User: How can a nanobody grip a site where greasy helical side chains lie beside polar strands and loops? It has to cover the nonpolar surface without stranding polar groups away from water. The target is Ena/VASP-like protein.

Target sequence: MLTHTLFLLLSVSSEQSICQARASVMVYDDASKKWVPIKPGQQGFSRINIYHNTANNTFRVVGVKLQDQQVVINYSIVKGLKYNQATPTFHQWRDARQVYGLNFASKEEATTFSNAMLFALNVLKKWGDGSF

Starting nanobody: EVQLVESGGGLVQTGDSLRLSCAASGSLSSLIMMAWFRQAPGKQRELVARVLRDGRTNYADFAKVRFTISRDTAKQTVYLQMSSLRPEDTAVYYCAVLMSIREYWGQGTQVTVSS

Modelled complex:
Amino acid sequence: MLTHTLFLLLSVSSEQSICQARASVMVYDDASKKWVPIKPGQQGFSRINIYHNTANNTFRVVGVKLQDQQVVINYSIVKGLKYNQATPTFHQWRDARQVYGLNFASKEEATTFSNAMLFALNVLKKWGDGSF
Amino acid sequence: EVQLVESGGGLVQTGDSLRLSCAASGSLSSLIMMAWFRQAPGKQRELVARVLRDGRTNYADFAKVRFTISRDTAKQTVYLQMSSLRPEDTAVYYCAVLMSIREYWGQGTQVTVSS
């Protein structure tokens, strides 16, 4: 089954990509004190999109591995998410469960992504989402 | 590209009704939602009501009972019907439109509710 293709087909009717960037998707492992790939054994770059669902004004981060097209992250951007640009090429945020990291392929791609993320967070703050 | 013109504000008394209108010029082909916001003196701008492209509406808690947002798609116009107005509703009311990745704002219209 082509999970990436089916996922995009189910989403495309109401979603638009507002940015694309290449990054390795990481999580922080508290036990080892290291950043590790979000999927075990899934090293390498993914194409990361922020999708804007125009039907309900919601946003999500979707990362698809370049090599095998598997989805490695599908993260709903919540109002009030604290996005930290820790370095010019490494950005991070956290929730109650994990700390997520994106190791971007370039500074330019990191800037493109962070601009889109900050736009999404501002829209959610100002307009709310359509889930009312 | 998109310009918004509000009208219908003014000075009214407690208990009165007032209808605000906002006419949009330009293309709304990528419309996500239209909304009314308000800003009282010394306060931050806050969402009052919104209407999505498909007609679904949502209201801030203070507006749920007394205010109604509606849309005339043929005229590209959004309305805010306000009833049972109170002095705390005194504010500049702004029309706004969210398109794909872009927002547009009107100049605002003053609503003043006297005791």

Expert: We can compare each mutant with its parent, the best design so far. Both the structures and the binding changes are computed predictions, not measurements. Numbering runs sequentially along each chain, with no antibody scheme. Residues belong to the nanobody unless marked as the target's, and CDR1, CDR2 and CDR3 are its binding loops.

User: S100 in CDR3 hydrogen-bonds to target Q16. Is the S100P mutant predicted to bind less well than the starting design?

Expert: No, it is predicted to bind better, and it becomes the parent. Proline gives up the hydrogen bond and rests against target Q16. Its ring restricts the backbone, which may hold the loop in a useful shape.

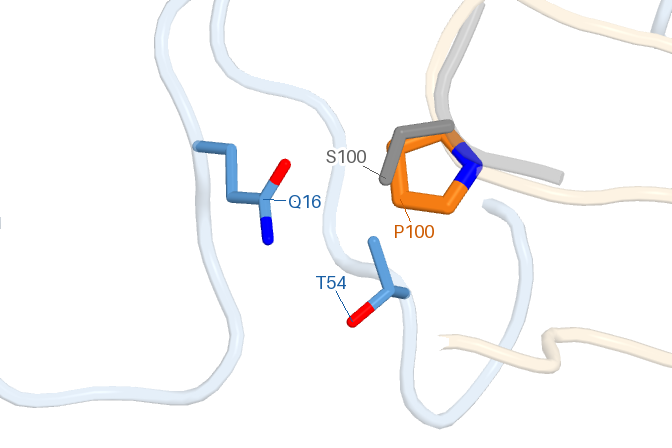
S100P beside target Q16 and T54, with the old side chain gray, the new one orange and target residues blue. Each close-up shows one of several predicted models, with close polar atoms joined by dashes; the text counts only contacts that most of the models share.

User: In CDR3, L98 touches target W127, P100 meets target Q16, and E103 forms a salt bridge with target K126 and a hydrogen bond to target W127. Tell me whether L98I, P100V and E103Y together affect binding.

Expert: They seem to: predicted binding weakens sharply, so the parent stays. No reliable pose emerges. Losing glutamate's charge or proline's rigidity could matter, but the swaps cannot be separated.

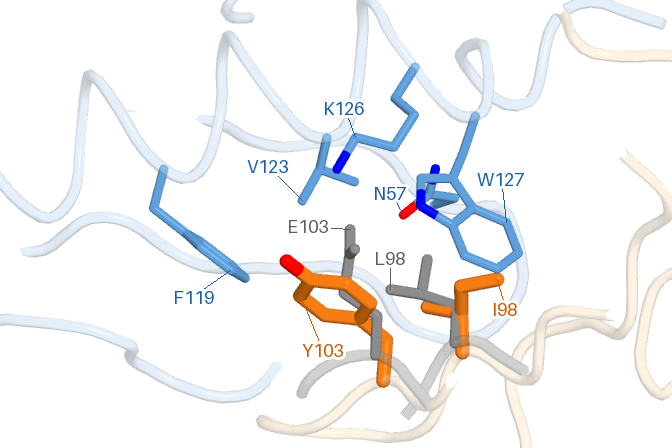
E103Y and L98I overlaid on the parent's pose, near target V123, K126 and W127.

User: T57 in CDR2 has no steady contact with the target. If the binder carried T57V, would binding get stronger?

Expert: No, modelled binding would stay about the same, and the swap is not kept. Valine only grazes target F132, so trading a hydroxyl for a methyl probably matters little here.

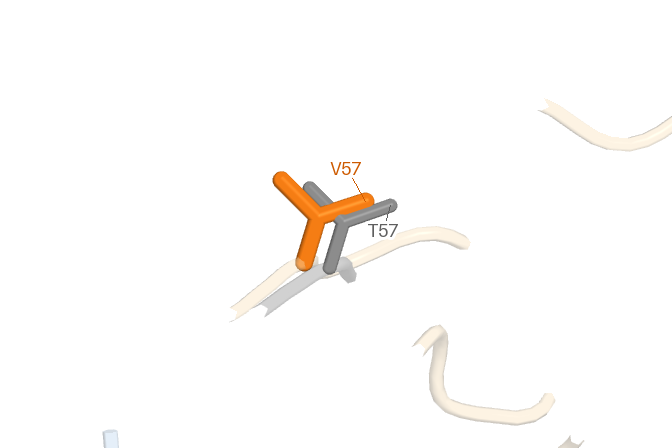
T57V, with no target residue close enough to draw.

User: In CDR2, R50 hydrogen-bonds to the backbone of target W127, G128 and D129, and R56 to that of target A55. V97 in CDR3 brushes target W127. Determine whether binding rises after R50N, R56F and V97A.

Expert: No, it falls steeply in the prediction, and the parent stands. The nanobody's placement becomes uncertain. Asparagine lacks arginine's reach and phenylalanine's ring cannot donate these hydrogen bonds, so a lost hold on the target backbone is plausible.

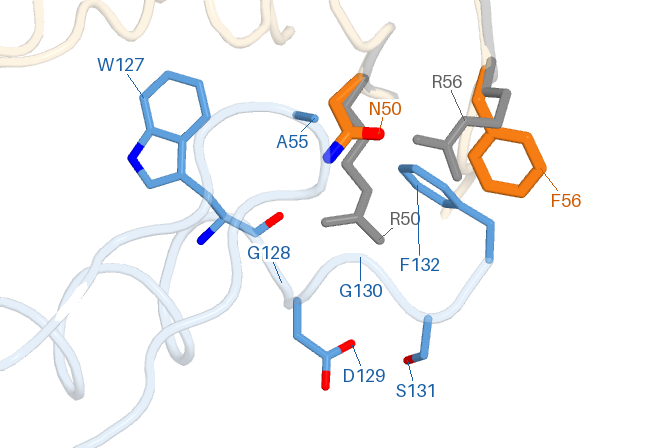
R50N and R56F overlaid on the parent's pose, near target A55, W127, G128, D129 and F132.

User: P100 lies against target Q16. Does the P100D mutant bind less well than the parent?

Expert: Yes, it is expected to bind less well, so proline stays. Aspartate only skims target Q16 and F119, although I32 gains contact with target H52. A looser loop and a charge with no evident partner may both contribute.

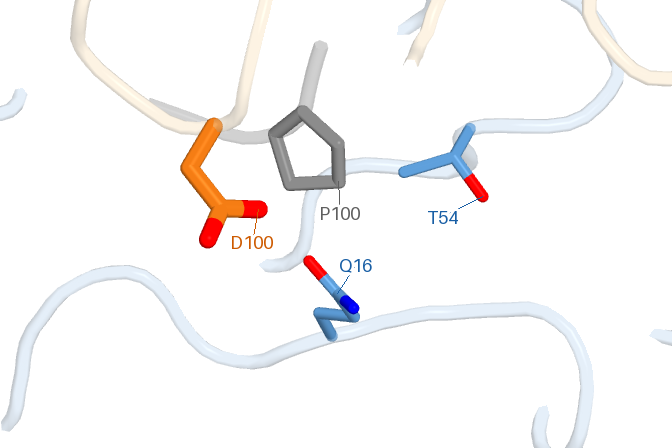
P100D beside target Q16 and T54.

User: R56 donates a hydrogen bond to the backbone of target A55. Tell me whether R56S alone affects binding.

Expert: It seems to: computed binding weakens, and arginine is retained. Serine makes no lasting contact, probably because it is too short to reach. L52 now touches target N56, apparently without making up the loss.

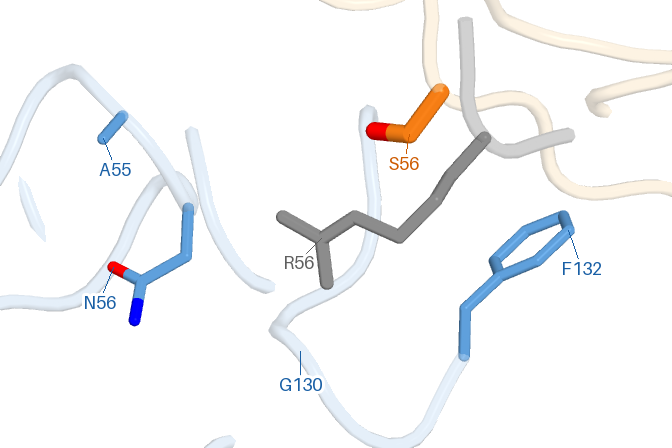
R56S with target A55, N56, G130 and F132.

User: R56 reaches target A55, T57 has no steady partner, and E103 engages target K126 and W127. With R56T, T57A and E103W, would binding get stronger?

Expert: No, it is predicted to weaken greatly instead, and none is kept. There is no dependable pose to inspect. The swaps remove two polar links at once, which could explain the drop.

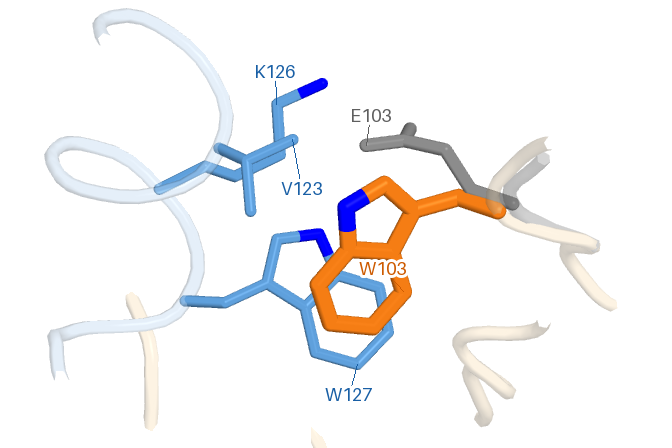
E103W overlaid on the parent's pose, near target V123, K126 and W127.

User: R56H and E103R also change the partners of target A55 and K126. Determine whether binding rises after this pair.

Expert: No, predicted binding falls a long way, leaving the parent in place. The complex has no trustworthy arrangement. Arginine may repel target K126 where glutamate attracts it, though histidine's shorter reach could also contribute.

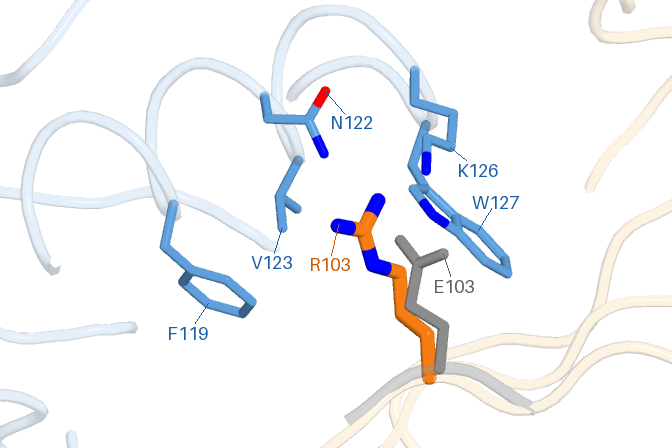
E103R overlaid on the parent's pose, near target F119, K126 and W127.

User: D54 in CDR2 makes no steady contact, while I101 in CDR3 leans on target I18. Does the mutant with D54S and I101G bind less well than the parent?

Expert: No, it is predicted to bind far better and becomes the parent. The G101 backbone hydrogen-bonds to target H52, which I32 and L98 now touch too, and P100 reaches target T54. S54 still has no steady partner, and R50 loses its bonds to target G128 and D129. Removing isoleucine's bulk may let CDR3 settle closer, but neither swap is tested alone.

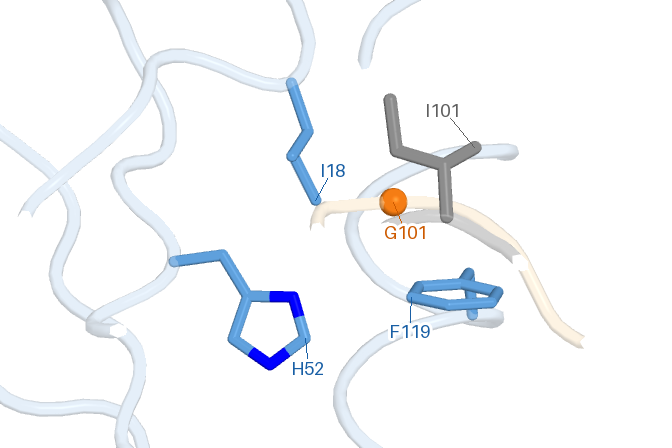
I101G among target I18, H52 and F119.

User: L52 in CDR2 touches target F132, and L98 nestles among target H52, V123 and W127. Tell me whether L52A with L98V affects binding.

Expert: It seems to: modelled binding weakens severely, so both leucines stay. No convincing pose is found. Both swaps shorten nonpolar side chains and might leave gaps against the target.

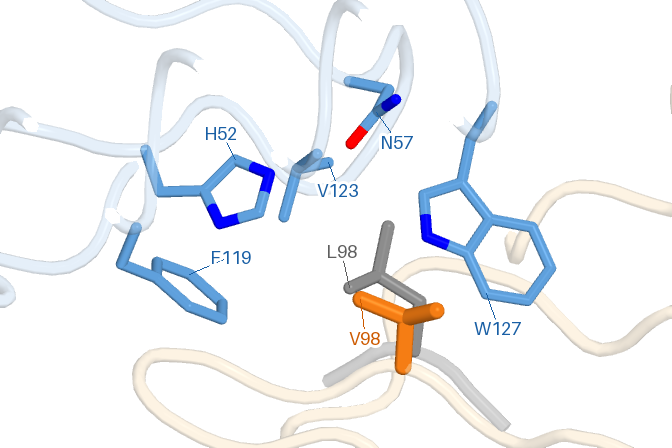
L98V among target H52, V123 and W127.

User: R53 in CDR2 has no stable target contact, and P100 sits against target Q16 and T54. If the binder carried R53V and P100T, would binding strengthen?

Expert: No, it would be much weaker by prediction, and the parent holds. Threonine touches and hydrogen-bonds to target Q16, and R50 regains its bond to target D129. However, G101 loses its bond to target H52, and E103 no longer nestles against target F119 and W127. This fits proline organizing the loop, though R53V may share responsibility.

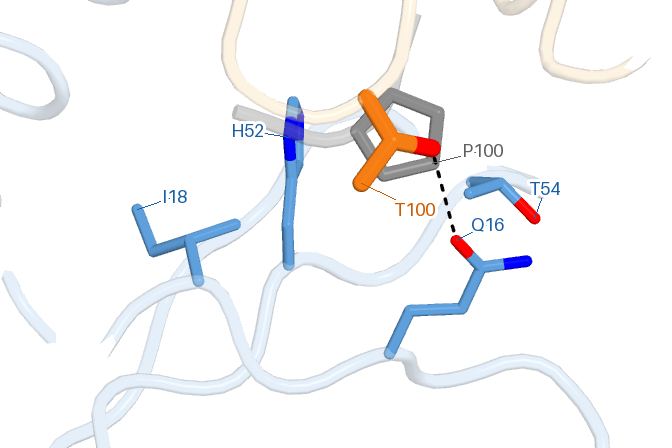
P100T with target Q16, I18, H52 and T54.

User: In CDR3, A96 abuts target W127 and R102 grazes target F119. Determine whether binding rises after A96E and R102L.

Expert: No, computed binding drops sharply, and both swaps are discarded. The pose is too uncertain to show new contacts. A larger, charged residue may fit poorly against the target's tryptophan, but R102L is not ruled out.

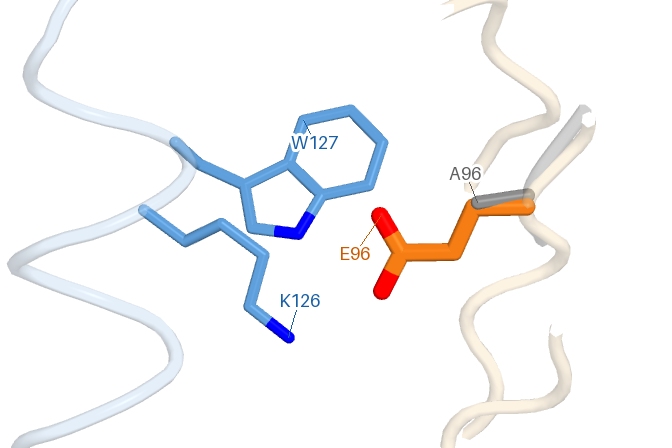
A96E beside target K126 and W127.

User: I32 in CDR1 contacts target H52, T54 and N57. In CDR2, L52 meets target F132 and Y59 has no steady partner. Does the mutant with I32V, L52Q and Y59K bind less well than the parent?

Expert: No, it is expected to bind better, and all three carry forward. The smaller V32 keeps the same partners, Q52 brushes target A55 and N56, and K59 grazes target F132. Glutamine may suit that polar target loop, but such light contacts do not clearly explain the gain.

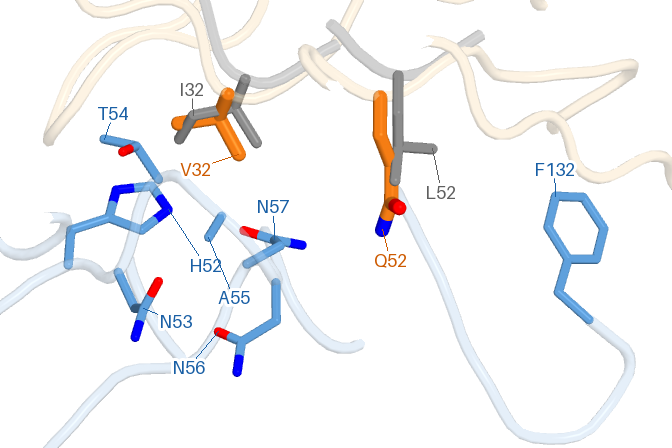
I32V and L52Q with target H52, T54, A55, N56, N57 and F132.

User: S30 in CDR1 hydrogen-bonds to target Q16, while E103 pairs with target K126 and contacts target F119 and W127. Tell me whether S30Y with E103S affects binding.

Expert: It seems to: predicted binding is far weaker, so the parent remains. No pose is reliable. Serine cannot replace the salt bridge, and tyrosine may be too bulky at position 30.

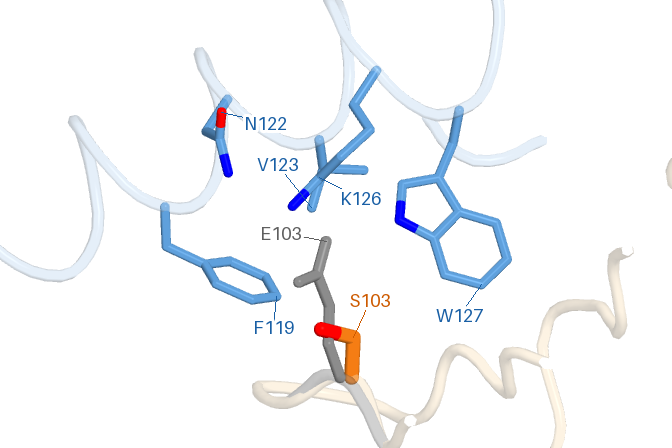
E103S overlaid on the parent's pose, near target F119, K126 and W127.

User: R50 hydrogen-bonds to the backbone of target W127 and lies against target F132. Would binding get stronger with R50Y alone?

Expert: No, it is predicted to weaken greatly, and R50 stays. The nanobody has no well-defined placement. A rigid tyrosine ring probably cannot copy the way flexible arginine reaches a backbone carbonyl while lying against an aromatic ring.

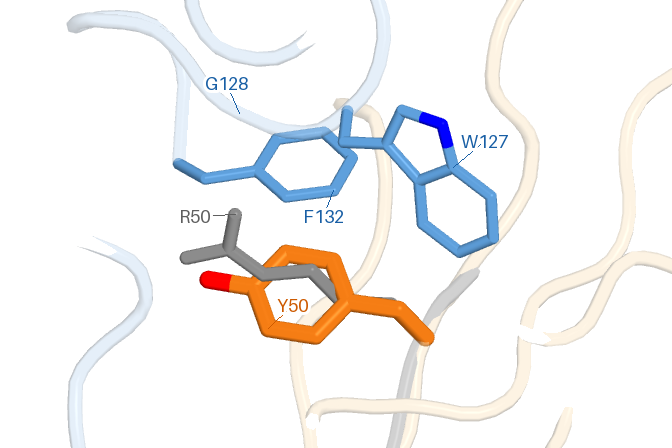
R50Y overlaid on the parent's pose, near target W127, G128 and F132.

User: N58 in CDR2 also rests on target F132. Determine whether binding rises after N58G.

Expert: No, it stays roughly flat in the prediction, and the parent is unchanged. Glycine hardly reaches target F132, suggesting that asparagine's contact adds little.

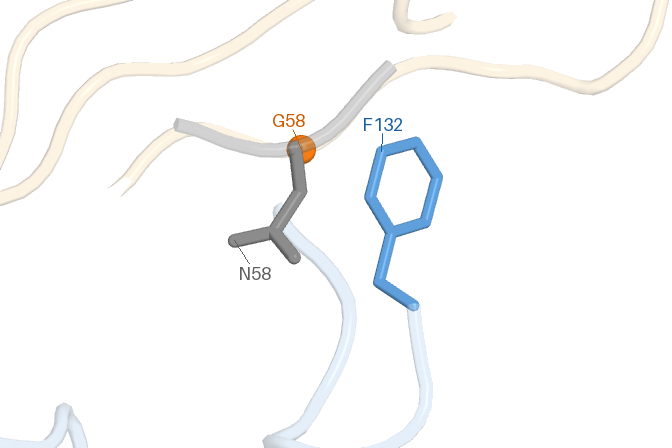
N58G beside target F132.

User: S30 bonds to target Q16, and N58 touches target F132. Does the mutant with S30D and N58Q bind less well than the parent?

Expert: No, it is modelled to bind about as well, and is not adopted. Aspartate keeps the hydrogen bond and presses against target Q16, glutamine still meets target F132, and R50 regains its bonds to target G128 and D129. The new polar side chains seem to do much the same jobs as the old.

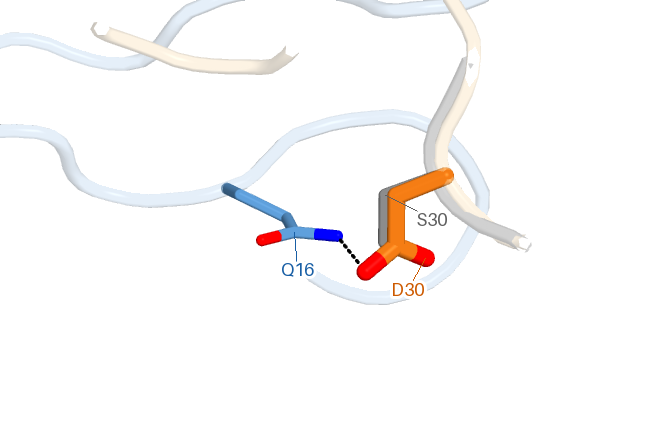
S30D beside target Q16.

User: The methyl group of A96 meets target W127. Tell me whether A96G affects binding.

Expert: It doesn't appear to: predicted binding is about level, so alanine stays. Glycine scarcely touches target W127, but framework W105 now contacts that residue, and R50 bonds to the backbone of target G128 and D129. These gains may offset the missing methyl.

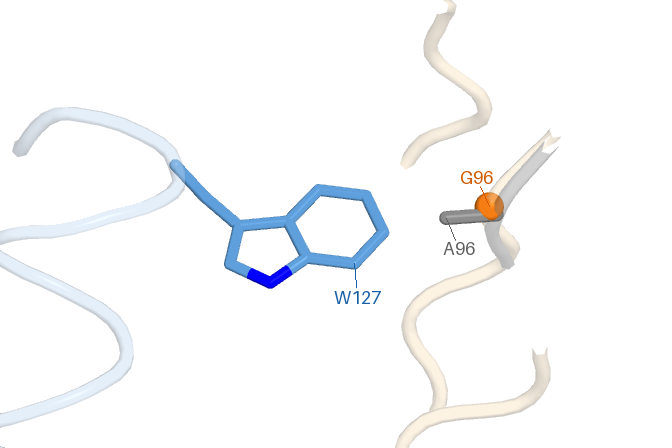
A96G beside target W127.

User: Which design comes out best overall?

Expert: The one carrying I32V, L52Q, D54S, Y59K, S100P and I101G. It is predicted to bind far better than the start, with a confidently modelled interface.

Final sequence: EVQLVESGGGLVQTGDSLRLSCAASGSLSSLVMMAWFRQAPGKQRELVARVQRSGRTNKADFAKVRFTISRDTAKQTVYLQMSSLRPEDTAVYYCAVLMPGREYWGQGTQVTVSS

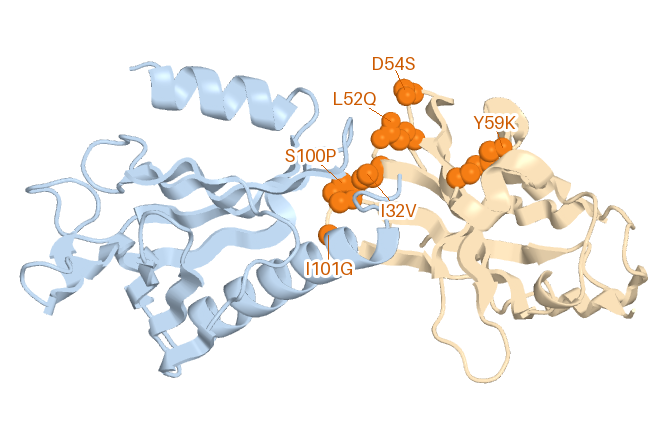
The whole final complex, with the target pale blue, the binder pale orange and side chains that differ from the start as orange spheres.

User: What does this target want from a binder?

Expert: The predictions favor a nonpolar cradle around target W127, supplied by M33, A35, A96, L98 and framework F37 and L47. Nearby, V32 covers target H52, T54 and N57.

They also favor two charged anchors: arginine at 50, reaching the backbone of target W127 and the side chain of target F132, and glutamate at 103, opposite target K126. A single swap supports the arginine. Every mutant lacking the glutamate fares far worse, but each carries other swaps too. Arginine also beats serine at 56 in an earlier parent, although it is not among the final contacts.

In CDR3 they favor proline at 100, followed by a glycine whose backbone bonds to target H52, with the caveat that the glycine arrives alongside D54S. There is some freedom at 57 and 58, and position 30 accepts serine or aspartate.

The predictions argue against replacing R50 or P100 and, less directly, against removing the negative charge at 103, putting a beta-branched residue at 98, or placing a large, charged one at 96, where alanine or glycine serves. Extra hydrogen bonds alone do not guarantee stronger predicted binding.